Student: The target is UPF0102 protein HY074_12455, from a Deltaproteobacteria bacterium.

Target sequence: MEKKPDLKPGPSTRERGLAAELLVRRHLVAGGFAFIESNFYWKGGELDLIFLDQAGVLVFVEVRSAADDSAWLRYTVSGAKQRRLINTALRYRMIRDFARRLPYRFDMAWVEGTRVEHWKNVLMT

Starting minibinder sequence: MSREAREEAERLARQLARLVEAAIDRYREAQRVGERGDPASLREARKIKNNAEEIIEQIVDIRDKLRELAEQ

Computed backbone of the complex, before any changes:
């Protein structure tokens, strides 16, 4: 059997990430958020999911999925990751005229199986 | 804050809520239309999103007015 791999991440990792994002999107839309777009990239930073909440706030949602309960309990957003998220969101707001003057925040969504937990305002901005 | 200012703030808050709901509805409509995937549907979805973005500009303007009233 000959294996000519693509240099991409394994299918199960990518498929789990996409499945988790879809679960979060469905969860937040059912809760009244409007989905705007996903996977905005700029200079090595990424915004996973972008919504408008029912108060008119632009919400950037970072999606995480359970791989290990002990790793989750120790979860923190590293300083470097936090800086990348903030800079990427600033770029998003500069590129998308509608977003320029909106209030905004960063949330996190934890996915375990089909269960979604939503944590509001996880960056102190 | 005077009674007049409070009553205006309440009116603006109700208007803001209606506009936010309208923007959410437009984004949901755009999503439904865009799921068809053909070029005409994608163009229509873009037009609906443009309309949602126009509503957001009104939301921002009302939010600014509410902020000014709260500072009185």
């Amino acid at each position: 059997m000959e294996k000519k791999p693509d240099l991409k991440p394994g299918p199960s990792t990518r498929e789990r990430g996409l499945a988790a994002e879809l679960l979060v999107r469905r969860h937040l839309v059912a809760g009244g958020f409007a989905f705007i777009e996903s996977n905005f990239y700029w200079k090595g930073g990424e915004l996973d999911l972008i919504f408008l909440d029912q108060a008119g706030v632009l919400v950037f949602v970072e999606v995480r999925s359970a791989a290990d309960d002990s790793a989750w309990l120790r979860y923190t957003v590293s300083g470097a990751k936090q800086r990348r998220l903030i800079n990427t969101a600033l770029r998003y707001r500069m590129i998308r005229d509608f977003a320029r003057r909106l209030p905004y925040r960063f949330d996190m969504a934890w996915v375990e199986g089909t269960r979604v937990e939503h944590w509001k305002n996880v960056l102190m901005t | 804050m005077s009674r007049e200012a409070r009553e205006e703030a309440e009116r603006l808050a109700r208007q803001l809520a209606r506009l936010v709901e309208a923007a959410i509805d437009r984004y949901r409509e755009a999503q439904r239309v865009g799921e068809r995937g053909d070029p005409a549907s994608l163009r229509e979805a873009r037009k609906i999103k443009n309309n949602a973005e126009e509503i957001i500009e009104q939301i921002v303007d009302i939010r600014d007015k509410l902020r000014e009233l709260a500072e009185q």

All the structures and outcomes we discuss are computed predictions, not laboratory measurements.

What does A23L+I24V+E57H do to the binder?

Tutor: Predicted affinity falls sharply. In the starting design, Ile24 on the binder's first helix rests against target Ala34 and Gln54, while binder Ala23 and Glu57 only graze the target. Valine shortens that contact and leucine adds bulk next door, but the mutant has no reliable modelled pose to show which matters.

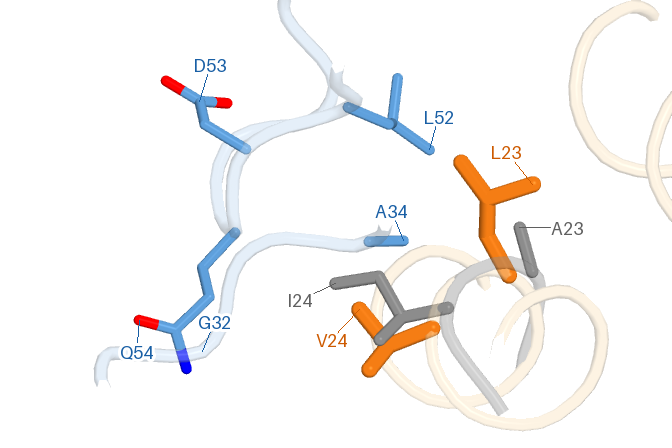
I24V and A23L overlaid on the starting pose near target Ala34, Leu52 and Gln54, with old side chains gray, new ones orange and target residues blue. Here and below, any dashes link polar atoms that lie close in one sampled model; a bond that most other predictions lack is treated as absent in the text.

Student: What about I24V+R28L+V60Q?

Tutor: Predicted affinity drops a long way, and the binder's placement becomes uncertain. Binder Arg28 originally hydrogen-bonds to the backbone of target Val29, which a leucine side chain cannot do. On the second helix, polar glutamine replaces Val60, which lies against target Arg101 and Leu102. Either change, or the smaller residue 24, could contribute.

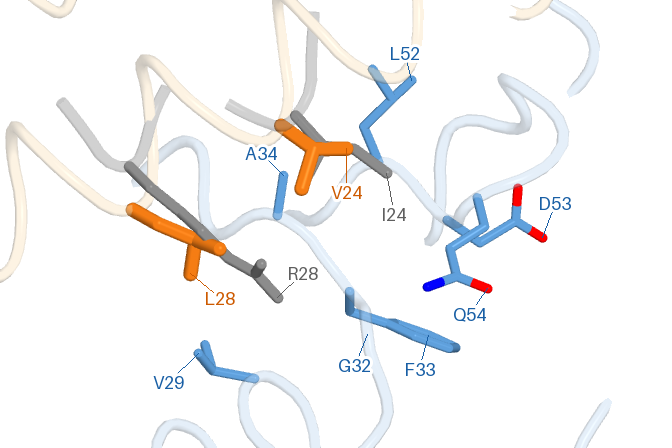
I24V and R28L beside target Val29, Ala34 and Gln54.

Student: And A23G+E53N+I56M?

Tutor: There is a large fall in predicted affinity. Binder Glu53 and Ile56 both lean on target Phe98 at the start, and Ile56 also meets target Leu102. The replacements may fit this hydrophobic patch poorly, and glycine may loosen the first helix, though no dependable pose supports either idea.

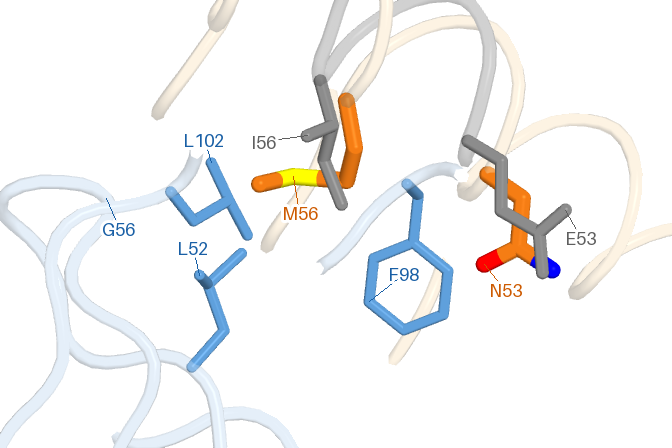
I56M and E53N near target Phe98 and Leu102.

Student: How does V20L+A23V+D61E fare?

Tutor: Its predicted affinity is far lower, with no clear binding arrangement. Binder Val20 starts out against the target's Gln54, Ala55 and Gly56, and binder Asp61 forms a salt bridge with target Arg101. All three replacements are larger, so crowding is one possible cause.

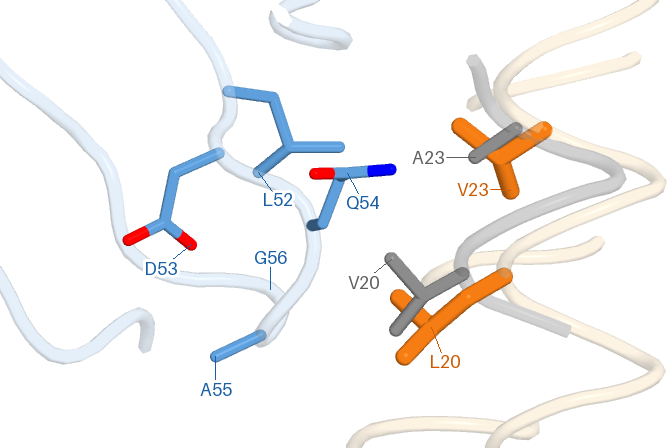
V20L and A23V overlaid on the starting pose, by target Leu52 through Gly56.

Student: What happens with I24L+E57Q+D64G?

Tutor: Predicted affinity falls, so the starting design remains the incumbent. Glycine removes the carboxylate through which binder Asp64 pairs with target Arg101, and leucine changes the branching at position 24. Both are plausible costs, but the new contacts cannot be modelled with confidence.

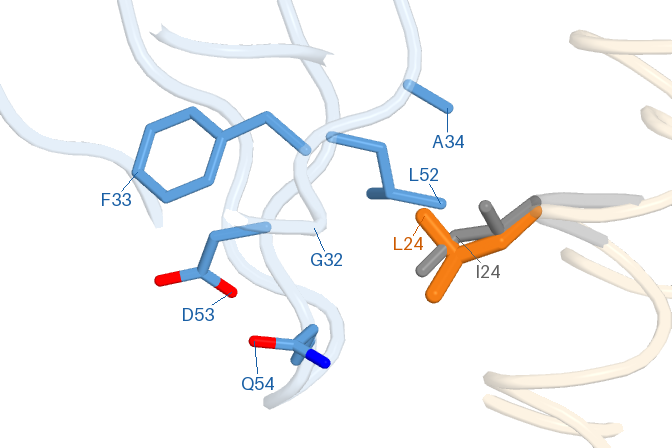
I24L beside target Ala34 and Gln54.

Student: What does R28N+E35D+I62V give?

Tutor: Predicted affinity rises greatly, and all three mutations pass into the new incumbent. Binder Asn28 gives up arginine's hydrogen bond and only brushes target Val29, Phe33 and Ala34. Binder positions 35 and 62 make no lasting target contact before or after. The contacts don't explain this gain, and no single mutation can take credit.

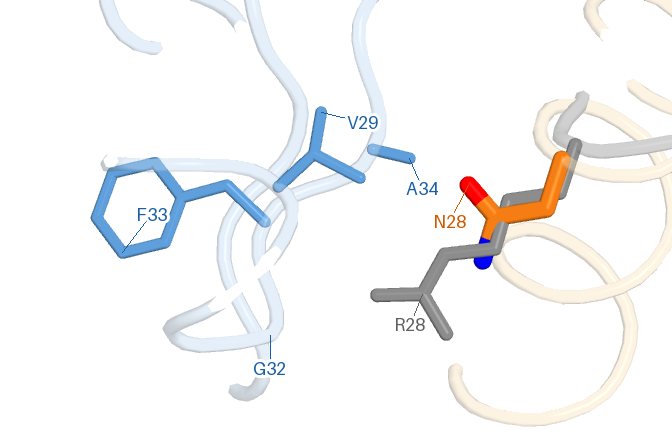
R28N near target Val29, Phe33 and Ala34.

Student: On that background, what about I24Y+Y27H+I56V?

Tutor: Predicted affinity falls steeply, leaving no trustworthy pose. In the incumbent, binder Tyr27 covers target Ala34 and Ile36, nonpolar residues that may suit the smaller, more polar histidine less well. Meanwhile, a bulky ring replaces binder Ile24, and position 56 loses a carbon facing target Phe98 and Leu102.

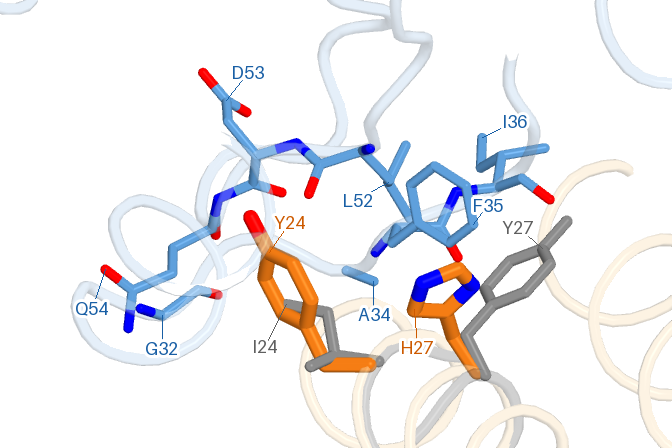
I24Y and Y27H overlaid on the incumbent's pose, by target Ala34, Ile36 and Gln54.

Student: And Y27F+Q31N+V60A?

Tutor: Predicted affinity rises, making this the incumbent. Binder Phe27 still covers target Ala34 and Ile36, so the tyrosine hydroxyl appears dispensable. Where binder Gln31 only skims the surface, the shorter Asn31 hydrogen-bonds to the backbone of target Phe35. Binder Ala60 keeps valine's contact with target Arg101 but loses Leu102. The new bond may explain the gain, although it isn't tested alone.

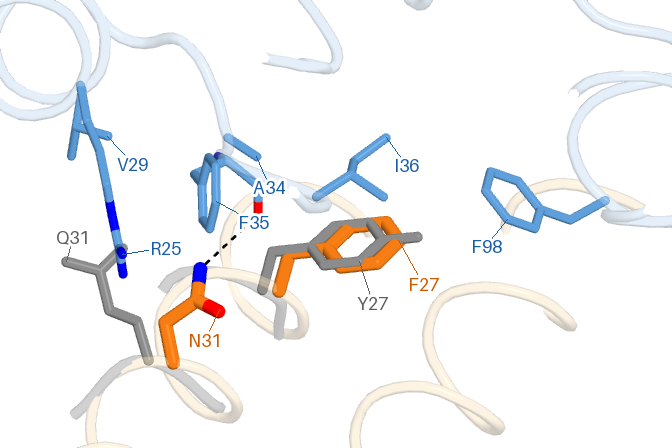
Y27F and Q31N beside target Ala34, Phe35 and Ile36.

Student: How about F27Y+D35T+E57D?

Tutor: Predicted affinity is about level, and the incumbent stays. Either ring at binder position 27 meets the same target residues. Binder Glu57 by now forms a salt bridge with target Arg101, which the shorter aspartate hardly reaches, and binder Thr35 loses a faint contact with target Arg25. Neither interaction seems essential here.

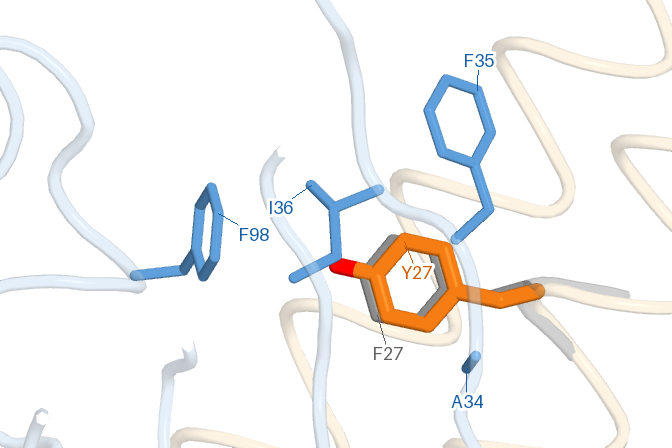
F27Y near target Ala34 and Ile36.

Student: What comes of N31S+E53R+A60L?

Tutor: A large drop in predicted affinity. Binder Arg53 keeps the contact with target Phe98 but brings a positive charge close to target Arg96. Binder Ser31 bonds to target Arg25 instead of the Phe35 backbone. Binder Leu60 reaches target Leu102, yet the binder's Glu57 and Asp61 both lose their bridges to Arg101. Repulsion and lost bridges probably outweigh the gains, which include hydrogen bonds from binder Asn28 to the target backbone at Phe33 and Phe35.

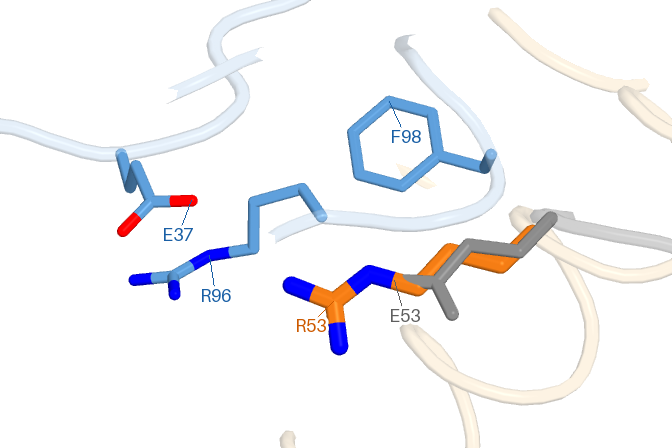
E53R with target Glu37, Arg96 and Phe98.

Student: What about A13R+N28R+N31Q+E57V?

Tutor: Predicted affinity goes down. Binder Gln31 touches target Phe35 without asparagine's backbone bond, and binder Val57 cannot form a salt bridge with target Arg101. The restored Arg28 rests on target Gly32, apparently without compensating, while binder position 13 stays out of contact.

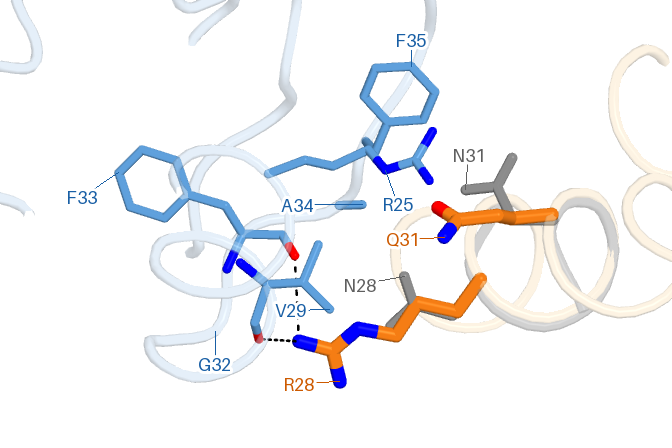
N28R and N31Q near target Gly32 and Phe35.

Student: And N51E+R63H+D64E?

Tutor: Predicted affinity is essentially unchanged, so these aren't kept. Like arginine, binder His63 hydrogen-bonds to the backbone of target Ala55 and Gly56 and lies against Pro103. Binder Glu64 preserves the bridge to target Arg101, and position 51 stays clear of the target. Binder Glu57 gains a backbone hydrogen bond with Arg101, while binder Val20 loses touch with Ala55, so the interface changes little overall.

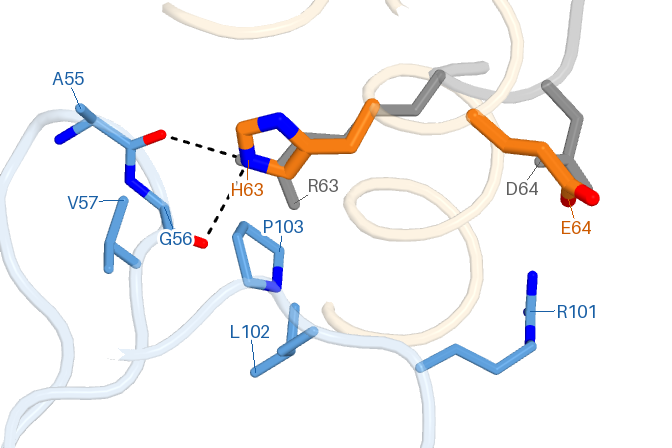
R63H and D64E beside target Ala55, Gly56, Arg101 and Pro103.

Student: What does I24S+E57A+D64Q do?

Tutor: It lowers predicted affinity greatly. The binder's small, polar Ser24 scarcely reaches target Ala34 and loses Gln54. Neutral residues at binder positions 57 and 64 also remove two salt bridges to target Arg101. Lost packing and lost charge pairing probably both matter.

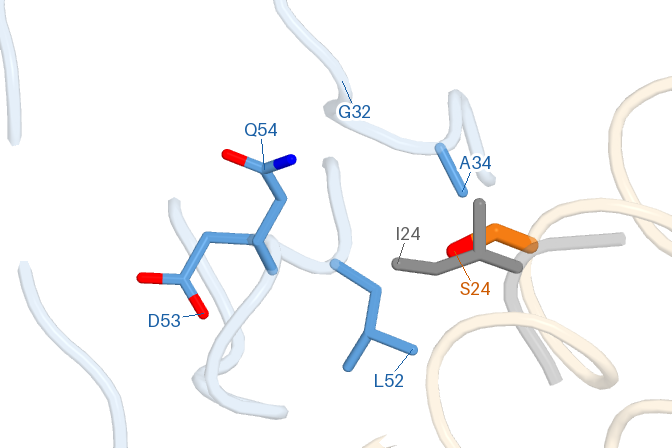
I24S near target Ala34 and Gln54.

Student: How does I24M+D35R+R63K compare?

Tutor: Predicted affinity falls far below the incumbent's. Binder Met24 touches more of the target, adding Phe33, Leu52 and Asp53, but binder Phe27 loses its contact with target Ala34. Binder Lys63 keeps the backbone bond to target Ala55 without the one to Gly56, and binder Arg35 makes no steady contact. Methionine may be displacing the neighbouring ring, so wider contact need not mean a better fit.

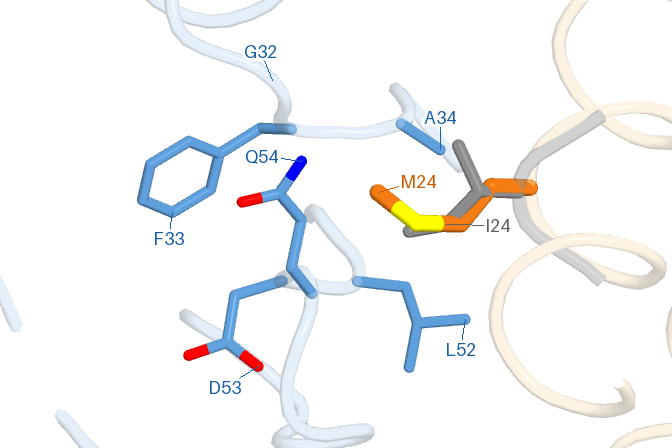
I24M among target Phe33, Ala34, Leu52, Asp53 and Gln54.

Student: What about N28H+D35Y+I56P?

Tutor: Predicted affinity plunges, and no convincing complex emerges. Binder Asn28 and Asp35 touch the target only lightly in the incumbent, whereas Ile56 sits on target Phe98 and Leu102. Proline there is the natural suspect because it disrupts helical hydrogen bonding, but its effect isn't isolated.

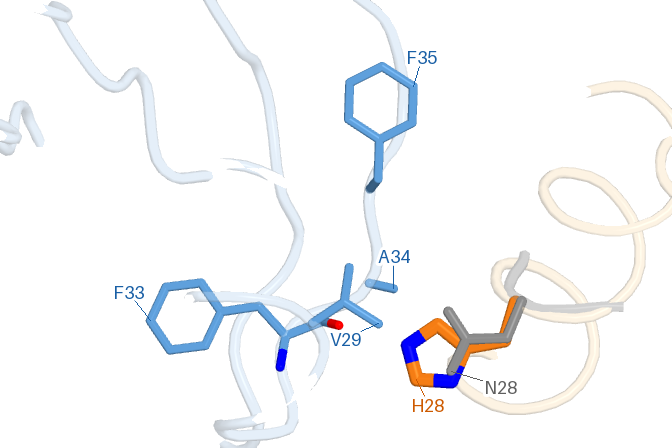
N28H overlaid on the incumbent's pose, by target Val29, Phe33, Ala34 and Phe35.

Student: And I24T+K49M+I56M+A60R?

Tutor: Predicted affinity falls heavily. Both interface isoleucines at binder positions 24 and 56 change, along with Lys49, which only grazes target Ile36. Binder Ala60 lies against target Arg101, so arginine could bring crowding and repulsion. With the pose unresolved, that remains an inference.

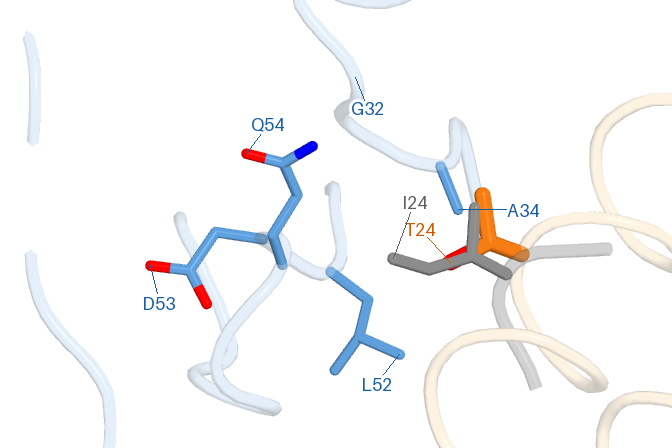
I24T beside target Ala34 and Gln54.

Student: What happens with F27Y+D35Y+I56T+A60R?

Tutor: Again predicted affinity is much lower, without a reliable pose. Tyrosine is tolerated at binder position 27 in an earlier mutant, so suspicion falls elsewhere: polar Thr56 facing target Phe98 and Leu102, Arg60 facing target Arg101, or perhaps the binder's bulky Tyr35.

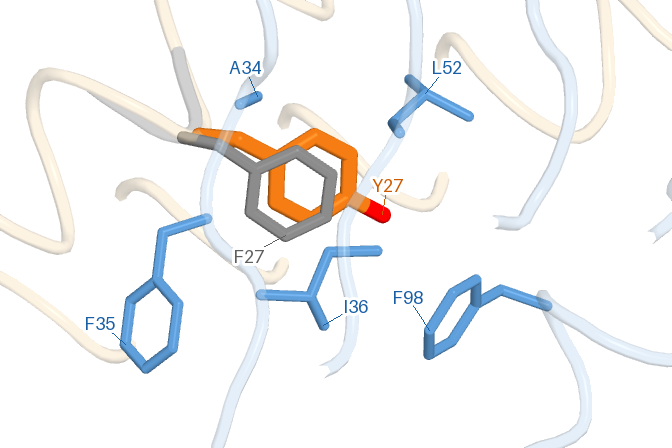
F27Y overlaid on the incumbent's pose, by target Ala34 and Ile36.

Student: How about V20A+I24L+I56Q?

Tutor: The fall in predicted affinity is large. Alanine trims the side chain that meets target Gln54 through Gly56, leucine reshapes the one on target Ala34, and glutamine puts an amide where isoleucine meets target Phe98. Weaker packing on both helices is plausible, though the mutant cannot be placed with confidence.

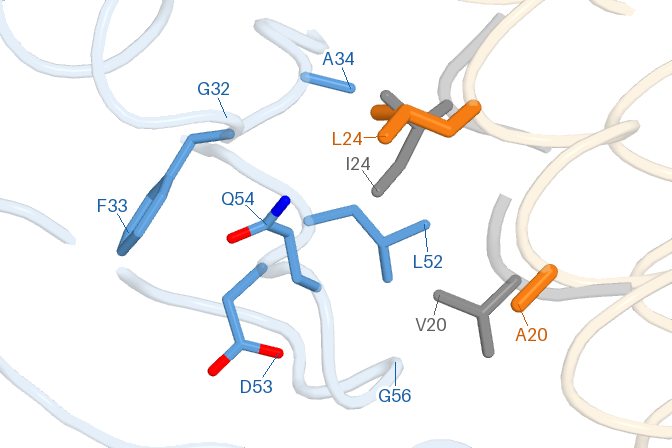
I24L and V20A overlaid on the incumbent's pose, by target Ala34, Gln54 and Gly56.

Student: What does V20T+E57K+R63H+D64E give?

Tutor: Predicted affinity rises, and this becomes the incumbent. Binder Lys57 trades glutamate's bridge to target Arg101 for one to Asp97, lies along Phe98 and makes a backbone hydrogen bond with Arg101. Binder Thr20 still meets target Gln54 and Gly56, though not Ala55, while His63 and Glu64 preserve their predecessors' contacts. Binder Ile56 now also reaches target Leu52, and binder Ile59 meets target Gly56 and Leu102. Since R63H+D64E appears in an earlier neutral mutant, E57K or V20T seems the likelier cause, but the two aren't separated.

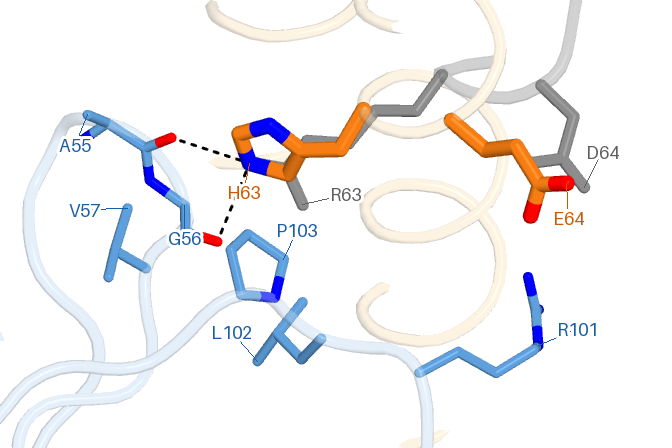
R63H and D64E with target Ala55, Gly56, Arg101 and Pro103.

Student: Which design is best overall?

Tutor: That one, with a confidently modelled interface and predicted affinity far above the start. It carries V20T+Y27F+R28N+Q31N+E35D+E57K+V60A+I62V+R63H+D64E.

Final sequence: MSREAREEAERLARQLARLTEAAIDRFNEANRVGDRGDPASLREARKIKNNAEEIIKQIADVHEKLRELAEQ

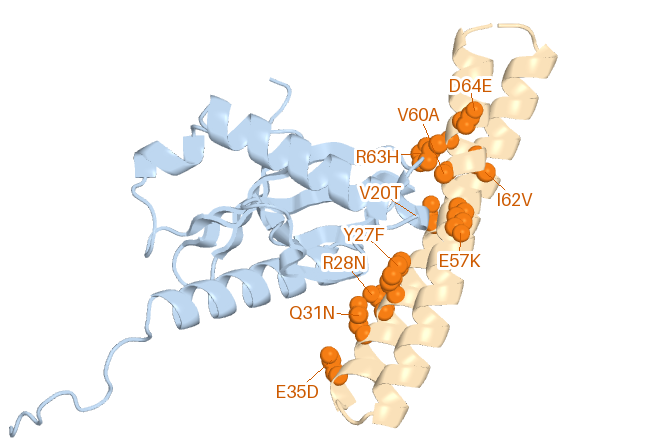
The whole final complex, with the target pale blue, the binder pale orange and side chains that differ from the start as orange spheres.

Student: So what does this target want from a binder?

Tutor: On the binder's first helix, the predictions favor compact threonine or valine at 20, isoleucine at 24 against target Ala34 and Gln54, and phenylalanine or tyrosine at 27 over target Ala34 and Ile36. Asparagine at 31 supplies a bond to the target's Phe35 backbone.

On the second helix, they favor hydrophobic Ile56 and Ile59 around target Leu102, with Glu53 and Ile56 against target Phe98 and Lys57 paired with target Asp97. Target Arg101 is best met by a small residue at 60 and acids at 61 and 64. Histidine or arginine at 63 bonds to the target backbone at Ala55 and Gly56.

The predictions argue against arginine at binder positions 53 or 60, near the target's own arginines, and against stripping several acids from around Arg101. Every mutant that replaces binder Ile24, Ile56 or Ala23 also loses predicted affinity, so those are best kept, bearing in mind that each replacement comes with other mutations.